Researcher: A glutamate on a helix, next to a run of hydrophobic residues, marks the site on our target, a YlxR domain-containing protein from Mycoplasmatota.

The target sequence is MNEKNKIPYTRKCIITNEIVNHELLIRFDYNKSKNEVNLDLDRTLKGRGCYMLLNVENWTKAKKTKALNRAFRTNVSKETYDKIDKIIQEVLNEQEKYKN

The starting nanobody is QVQLQESGGGLVQAGGSLRLTCALSERLSSISALGWFRQPPGKEREFVASLRRRDGRTHYTDSVKGRFTISRDNAENTLYLQMNSLKTEDTAVYYCAAALFGTATSVEAYIYWGQGTQVTVSS

Backbone model:
Amino acid sequence: MNEKNKIPYTRKCIITNEIVNHELLIRFDYNKSKNEVNLDLDRTLKGRGCYMLLNVENWTKAKKTKALNRAFRTNVSKETYDKIDKIIQEVLNEQEKYKN
Amino acid sequence: QVQLQESGGGLVQAGGSLRLTCALSERLSSISALGWFRQPPGKEREFVASLRRRDGRTHYTDSVKGRFTISRDNAENTLYLQMNSLKTEDTAVYYCAAALFGTATSVEAYIYWGQGTQVTVSS
Repeated sequence: MNEKNKIPYTRKCIITNEIVNHELLIRFDYNKSKNEVNLDLDRTLKGRGCYMLLNVENWTKAKKTKALNRAFRTNVSKETYDKIDKIIQEVLNEQEKYKN
Repeated sequence: QVQLQESGGGLVQAGGSLRLTCALSERLSSISALGWFRQPPGKEREFVASLRRRDGRTHYTDSVKGRFTISRDNAENTLYLQMNSLKTEDTAVYYCAAALFGTATSVEAYIYWGQGTQVTVSS
């Protein structure tokens, strides 16, 4: 039994500032030594993380406001956002198909 | 189109064993976790076990630790739940499920679901 079952498992969404169960958030990873930001769908990357509730509105705002740049205090290239966007669009499409 | 299909359920005496199998219709590179959930009669669906795809890390609900084992066959795109020392409390419809991100133990994090297979444990 985890004595902090809810609290240790929560994180803040970088767009909405809601604090929720981290399992409901998509994770982005910053590897400082390589200066690389990647989408961490399977939670295996070892860098610094930031988290977001995944929906179309939040990701649109994240891109528009360069939320990853702020969260990681580094320049995140357009190429990196485009790479992440392609994967996120696939996830969003799969979520929509399942609901139908 | 991802489909999950469970098999291996049935009626078993308390103390017995069953092995559930979940076939995934296709391999998705974006699947991050696979899991088993169950819905006991008159109750909500609850977490049983999960397996992180990349490194195989597992999580179990306390009531099944030491009795149930989740595992995967990458070559066959198949998830298993080995259930030993079954108790009448394990009676439920068992579902396999997949999440696109996270190492989820919450039902809400899973978006692909099978149809379920009934497990009934008699005393």

How do they meet?

Modeller: All structures and binding effects here are computed, not measured. With each chain numbered sequentially, the nanobody's CDR3 reaches that glutamate, E23, and lays F101 against target L24, L25, I26 and L41. CDR1 and CDR2 meet the target's D42–T44 loop.

Researcher: What do the substitutions R54Q and G102L do?

Modeller: Predicted binding is weaker, with no reliable pose. CDR2's R54 forms a salt bridge with target D42, and CDR3's G102 a backbone hydrogen bond with target L41. Leucine might crowd that close approach.

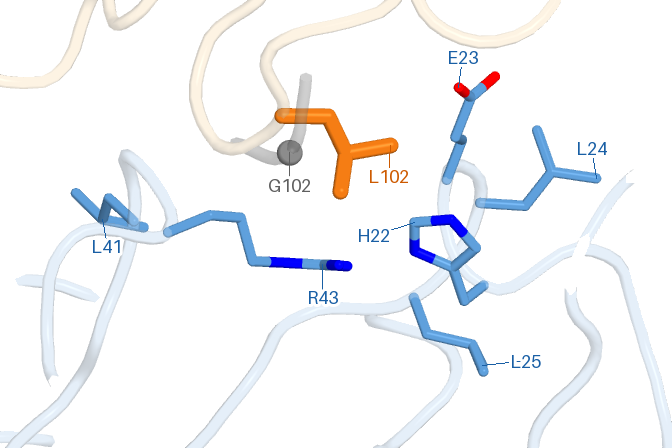
G102L near target L41 and R43, with old side chains gray, new ones orange and target residues blue. Throughout, dashed lines are the polar contacts of just the one model drawn; the text goes by what most predictions agree on, which may be fewer bonds.

Researcher: What about R54K with S106A?

Modeller: The modelled interface improves. K54 still rests against target D42 and T44, without the salt bridge. In CDR3, A106 gives up serine's hydrogen bonds to target N21 and E23 but bonds to E23 through its backbone. These lost bonds don't explain the gain. This design becomes the parent sequence.

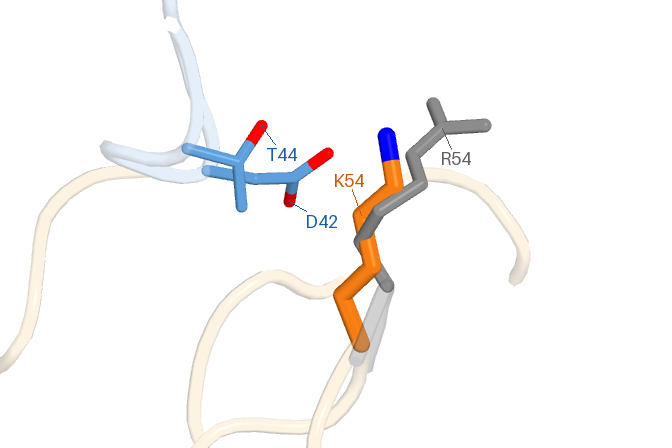
R54K beside target D42 and T44.

Researcher: And I31K with T103Y?

Modeller: Predicted affinity falls. In the parent sequence, CDR1's I31 only grazes target D42, and CDR3's T103 grazes E23 and R43. The new pose is too uncertain to reveal a cause.

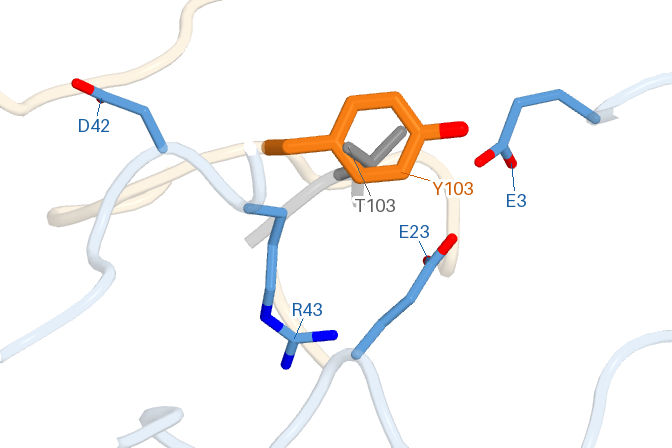
T103Y near target E23, D42 and R43.

Researcher: How do F101W and G102A fare?

Modeller: Predicted binding is much stronger. W101 keeps phenylalanine's contacts with target L25, I26 and L41, reaches V91, and hydrogen-bonds to E23's backbone. Indole offers both a broader hydrophobic face and an NH donor. A102 retains the backbone bond to L41 and adds contact with D42 and R43. Either substitution could drive the gain, and both enter the parent sequence.

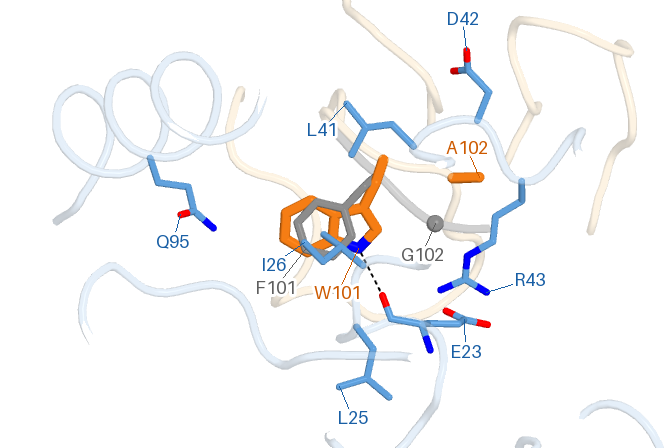
F101W and G102A among target E23, L25, I26, L41, D42 and R43.

Researcher: What follows from A106G and Y112M?

Modeller: The modelled interface deteriorates sharply. G106 keeps its backbone bond to target E23 but loses alanine's packing there, and glycine may loosen the loop. Later in CDR3, M112 still contacts target Y98 but lacks tyrosine's hydrogen bond to E94.

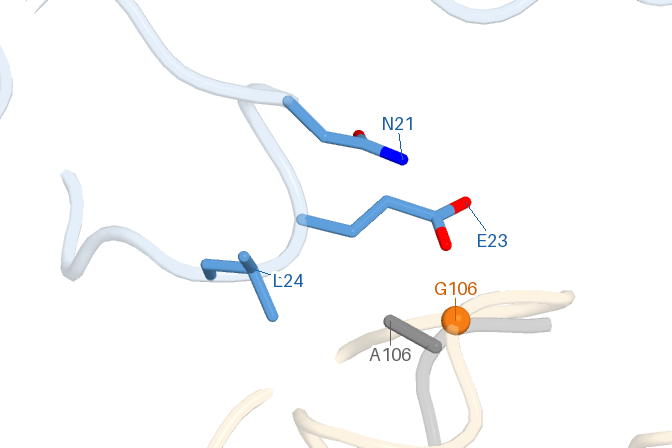
A106G beside target N21, E23 and L24.

Researcher: Suppose CDR3 takes A102W and A109Y.

Modeller: Predicted affinity falls steeply. W102 adds contact with target H22 and E23, while Y109 leans on L24 and bonds to its backbone, which alanine only brushes. However, the binder's W101 and R52 lose their bonds to the target backbone, so the added bulk may displace better interactions.

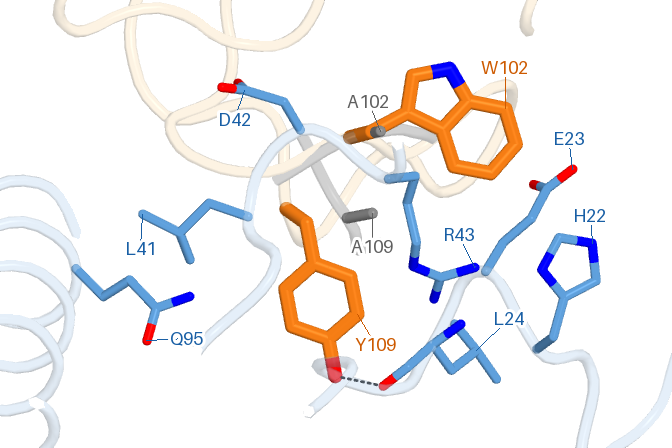
A102W and A109Y near target H22, E23, L24 and R43.

Researcher: And S32D with K54I?

Modeller: Predicted binding is far weaker, and no dependable pose emerges. CDR1's S32 hydrogen-bonds to target D42 in the parent sequence. Adding a negative charge there while removing lysine's positive one plausibly disfavors that acidic neighbor.

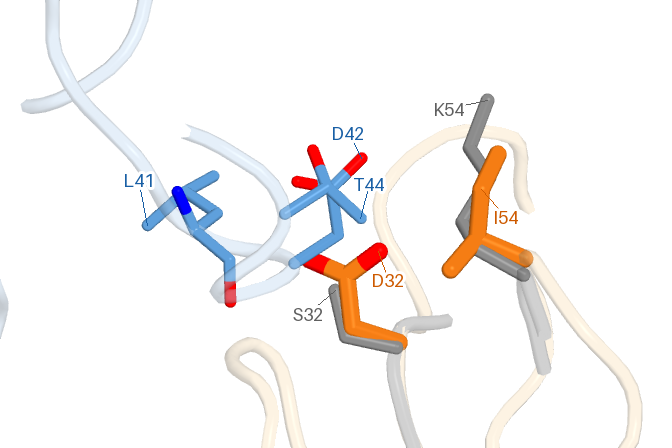
S32D and K54I near target L41, D42 and T44.

Researcher: What happens with W101L and Y112F?

Modeller: The modelled interface deteriorates greatly. L101 rests only on target L24, giving up tryptophan's hydrophobic contacts and hydrogen bond, probably because it is too small to span the patch. F112 stays against target Y98 but has no hydroxyl for E94.

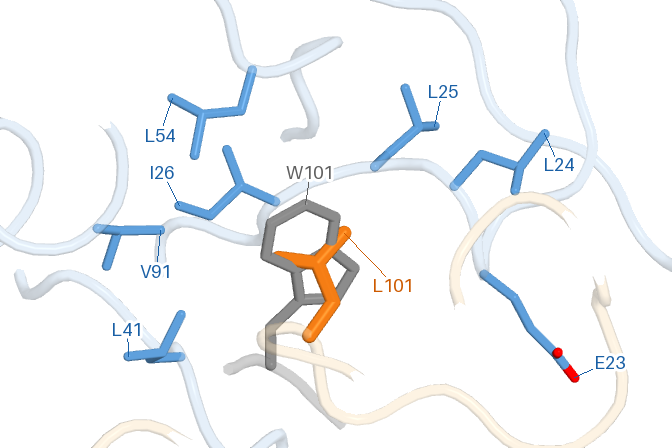
W101L among target L24, L25, I26, L41 and V91.

Researcher: How about S32N and A102T?

Modeller: There is a large fall in predicted affinity, with no trustworthy pose. Both original residues lie against target D42, so larger side chains may fit poorly, particularly branched threonine beside the backbone bond to L41.

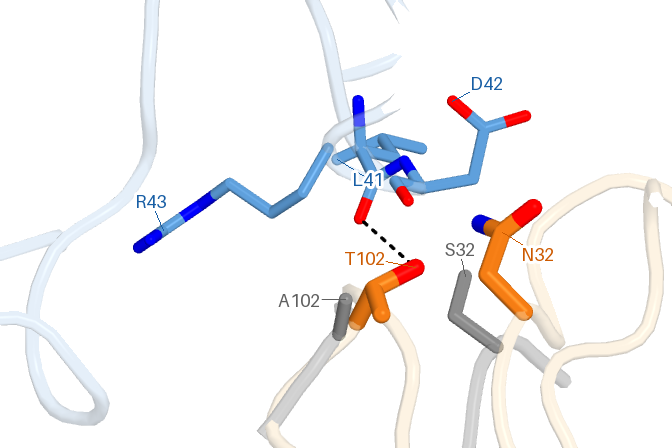
S32N and A102T near target L41, D42 and R43.

Researcher: And K54N with T103H?

Modeller: Predicted binding is much weaker, and the pose is uncertain. The design removes lysine's long, positive side chain from target D42 and T44. It also replaces T103, which in the current parent sequence hydrogen-bonds to E23's side chain and backbone.

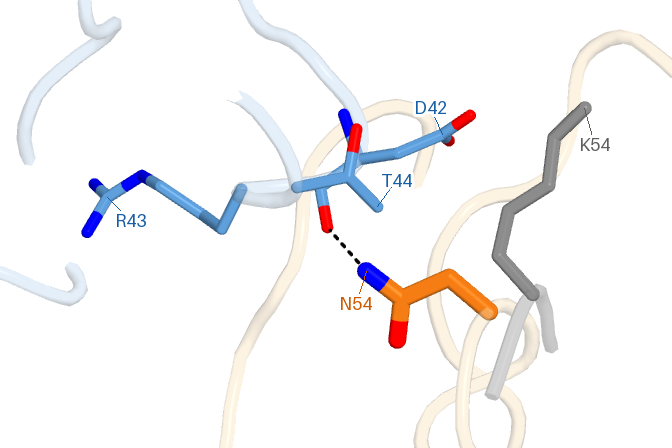
K54N near target D42, R43 and T44.

Researcher: What do W101R and Y112V give?

Modeller: The modelled interface deteriorates markedly. R101 merely skims the patch that tryptophan covers, as might be expected of a charged group on a hydrophobic surface. V112 keeps contact with target Y98 but loses the E94 bond.

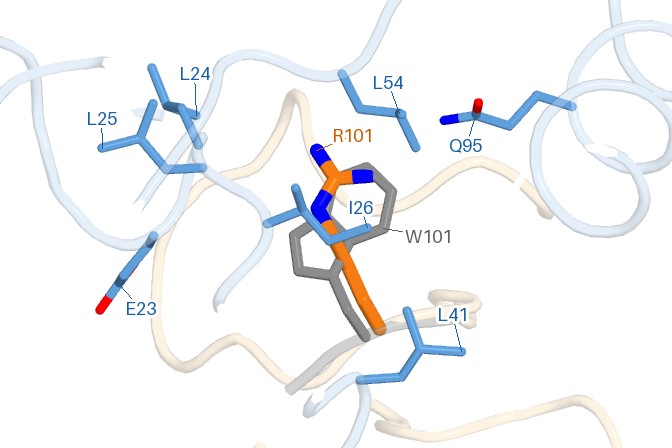
W101R among target E23, L24, L25, L41 and Q95.

Researcher: Consider A106G with I111R.

Modeller: Predicted affinity falls a long way, without a credible pose. The parent sequence has A106 against target E23, and CDR3's I111 against E94 and Q95. Glycine's flexibility or arginine's length could be responsible.

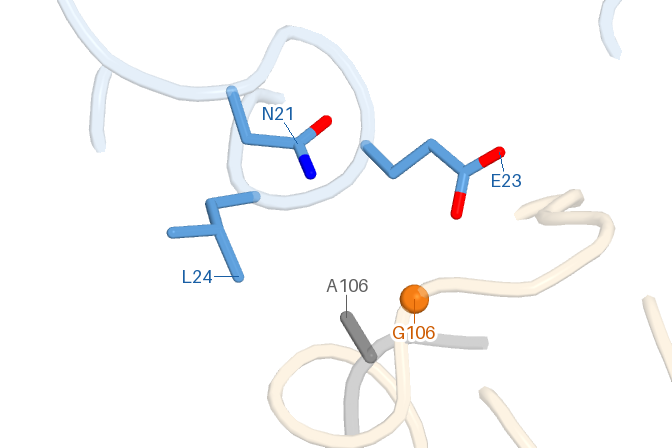
A106G near target N21, E23 and L24.

Researcher: What about T103H and T105K?

Modeller: Predicted binding is far weaker. Both threonines hydrogen-bond to target E23, whereas histidine and lysine hardly reach it, and the binder's A104 loses its backbone bond there too. This glutamate seems to favor well-placed short donors over a nearby positive charge.

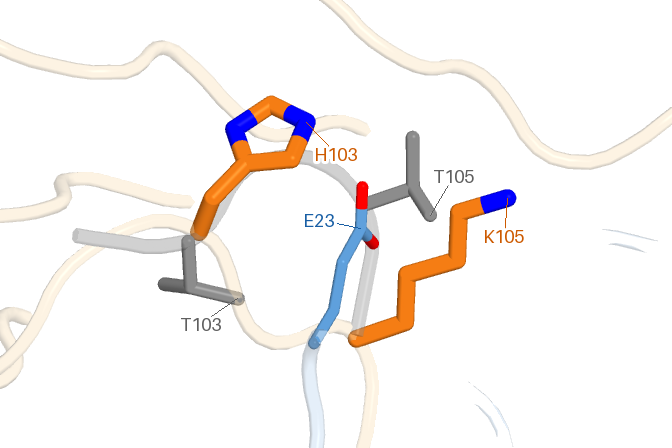
T103H and T105K around target E23.

Researcher: And I111A with Y112M?

Modeller: Predicted affinity is essentially unchanged, so the parent sequence stays. A111 gives up contact with target E94 and Q95, and M112 loses the E94 bond while staying against Y98. Those contacts appear dispensable here, which casts suspicion on glycine in the earlier A106G and Y112M design.

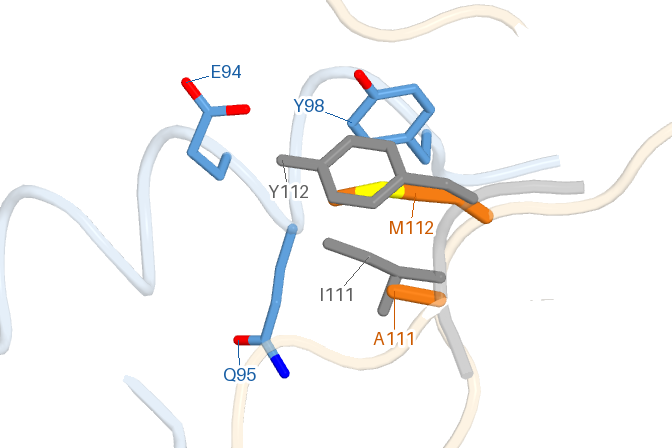
I111A and Y112M beside target E94, Q95 and Y98.

Researcher: How do S32R and I111L fare?

Modeller: The modelled interface improves. R32 replaces serine's hydrogen bond to target D42 with a salt bridge and also lies against L41, so a long side chain can fit here, perhaps helped by its charge. L111 keeps Q95 and trades E94 for packing and a backbone bond with Y98. Their shares are unresolved, and both join the parent sequence.

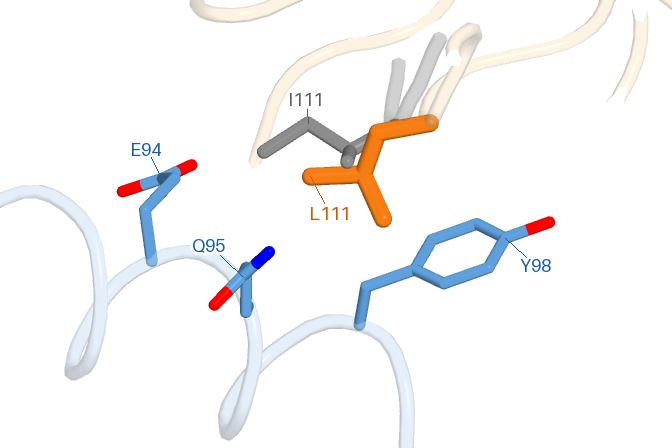
I111L beside target E94, Q95 and Y98.

Researcher: What of R32S with W101R?

Modeller: Predicted affinity falls sharply. S32 returns to a hydrogen bond with target D42 in place of the salt bridge. R101 touches L41 and bonds to L24's backbone, but loses I26 and the E23 bond. Since serine serves in earlier parent sequences, losing tryptophan probably costs more.

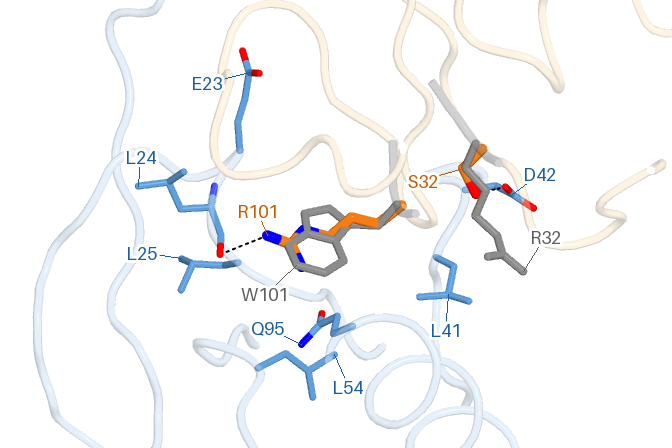
R32S and W101R near target E23, L24, L41 and D42.

Researcher: And A102V with T103F?

Modeller: Predicted binding is much weaker. V102 keeps the L41 backbone bond and R43 contact but leaves target D42. F103 cannot supply threonine's hydrogen bond to E23, and neighboring W101 loses its own, suggesting that bulk distorts this stretch.

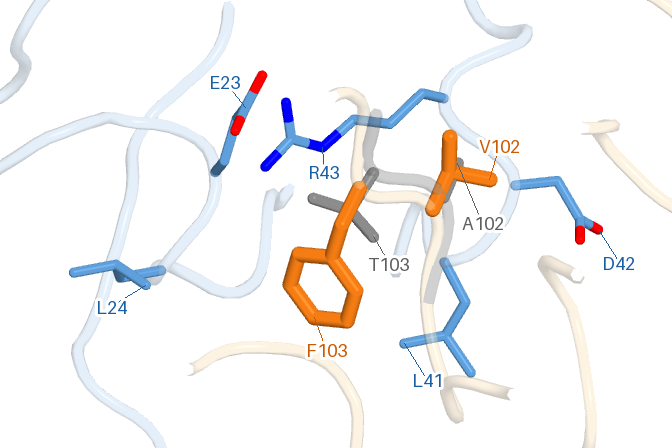
A102V and T103F near target E23, L41, D42 and R43.

Researcher: Which design is best overall?

Modeller: The one carrying S32R, R54K, F101W, G102A, S106A and I111L. Its interface is confidently modelled, and predicted binding is far stronger than at the start.

Its sequence is QVQLQESGGGLVQAGGSLRLTCALSERLSSIRALGWFRQPPGKEREFVASLRRKDGRTHYTDSVKGRFTISRDNAENTLYLQMNSLKTEDTAVYYCAAALWATATAVEAYLYWGQGTQVTVSS

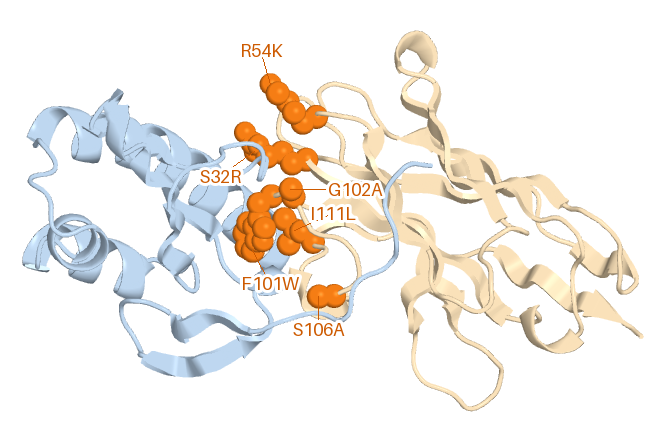
The final complex, with the target pale blue, the binder pale orange and side chains that differ from the start as orange spheres.

Researcher: What does this target want from a binder?

Modeller: The predictions favor tryptophan at binder position 101, covering target I26 and L41 while bonding to E23's backbone, and a small alanine at 102 beside L41. They favor compact residues from 103 to 106, whose threonines and backbone surround E23 with hydrogen bonds. Near target D42 they favor positive side chains, arginine at 32 and lysine at 54, with R52 bonding to R43's backbone. Leucine at 111 and tyrosine at 112 suit the helix bearing E94, Q95 and Y98, though that edge seems more tolerant.

Because substitutions come in pairs, individual blame is uncertain. Still, the predictions argue against leucine or arginine at 101, bulk at 102 or 103, lysine at 105, glycine at 106, and removing positive or adding negative charge near D42.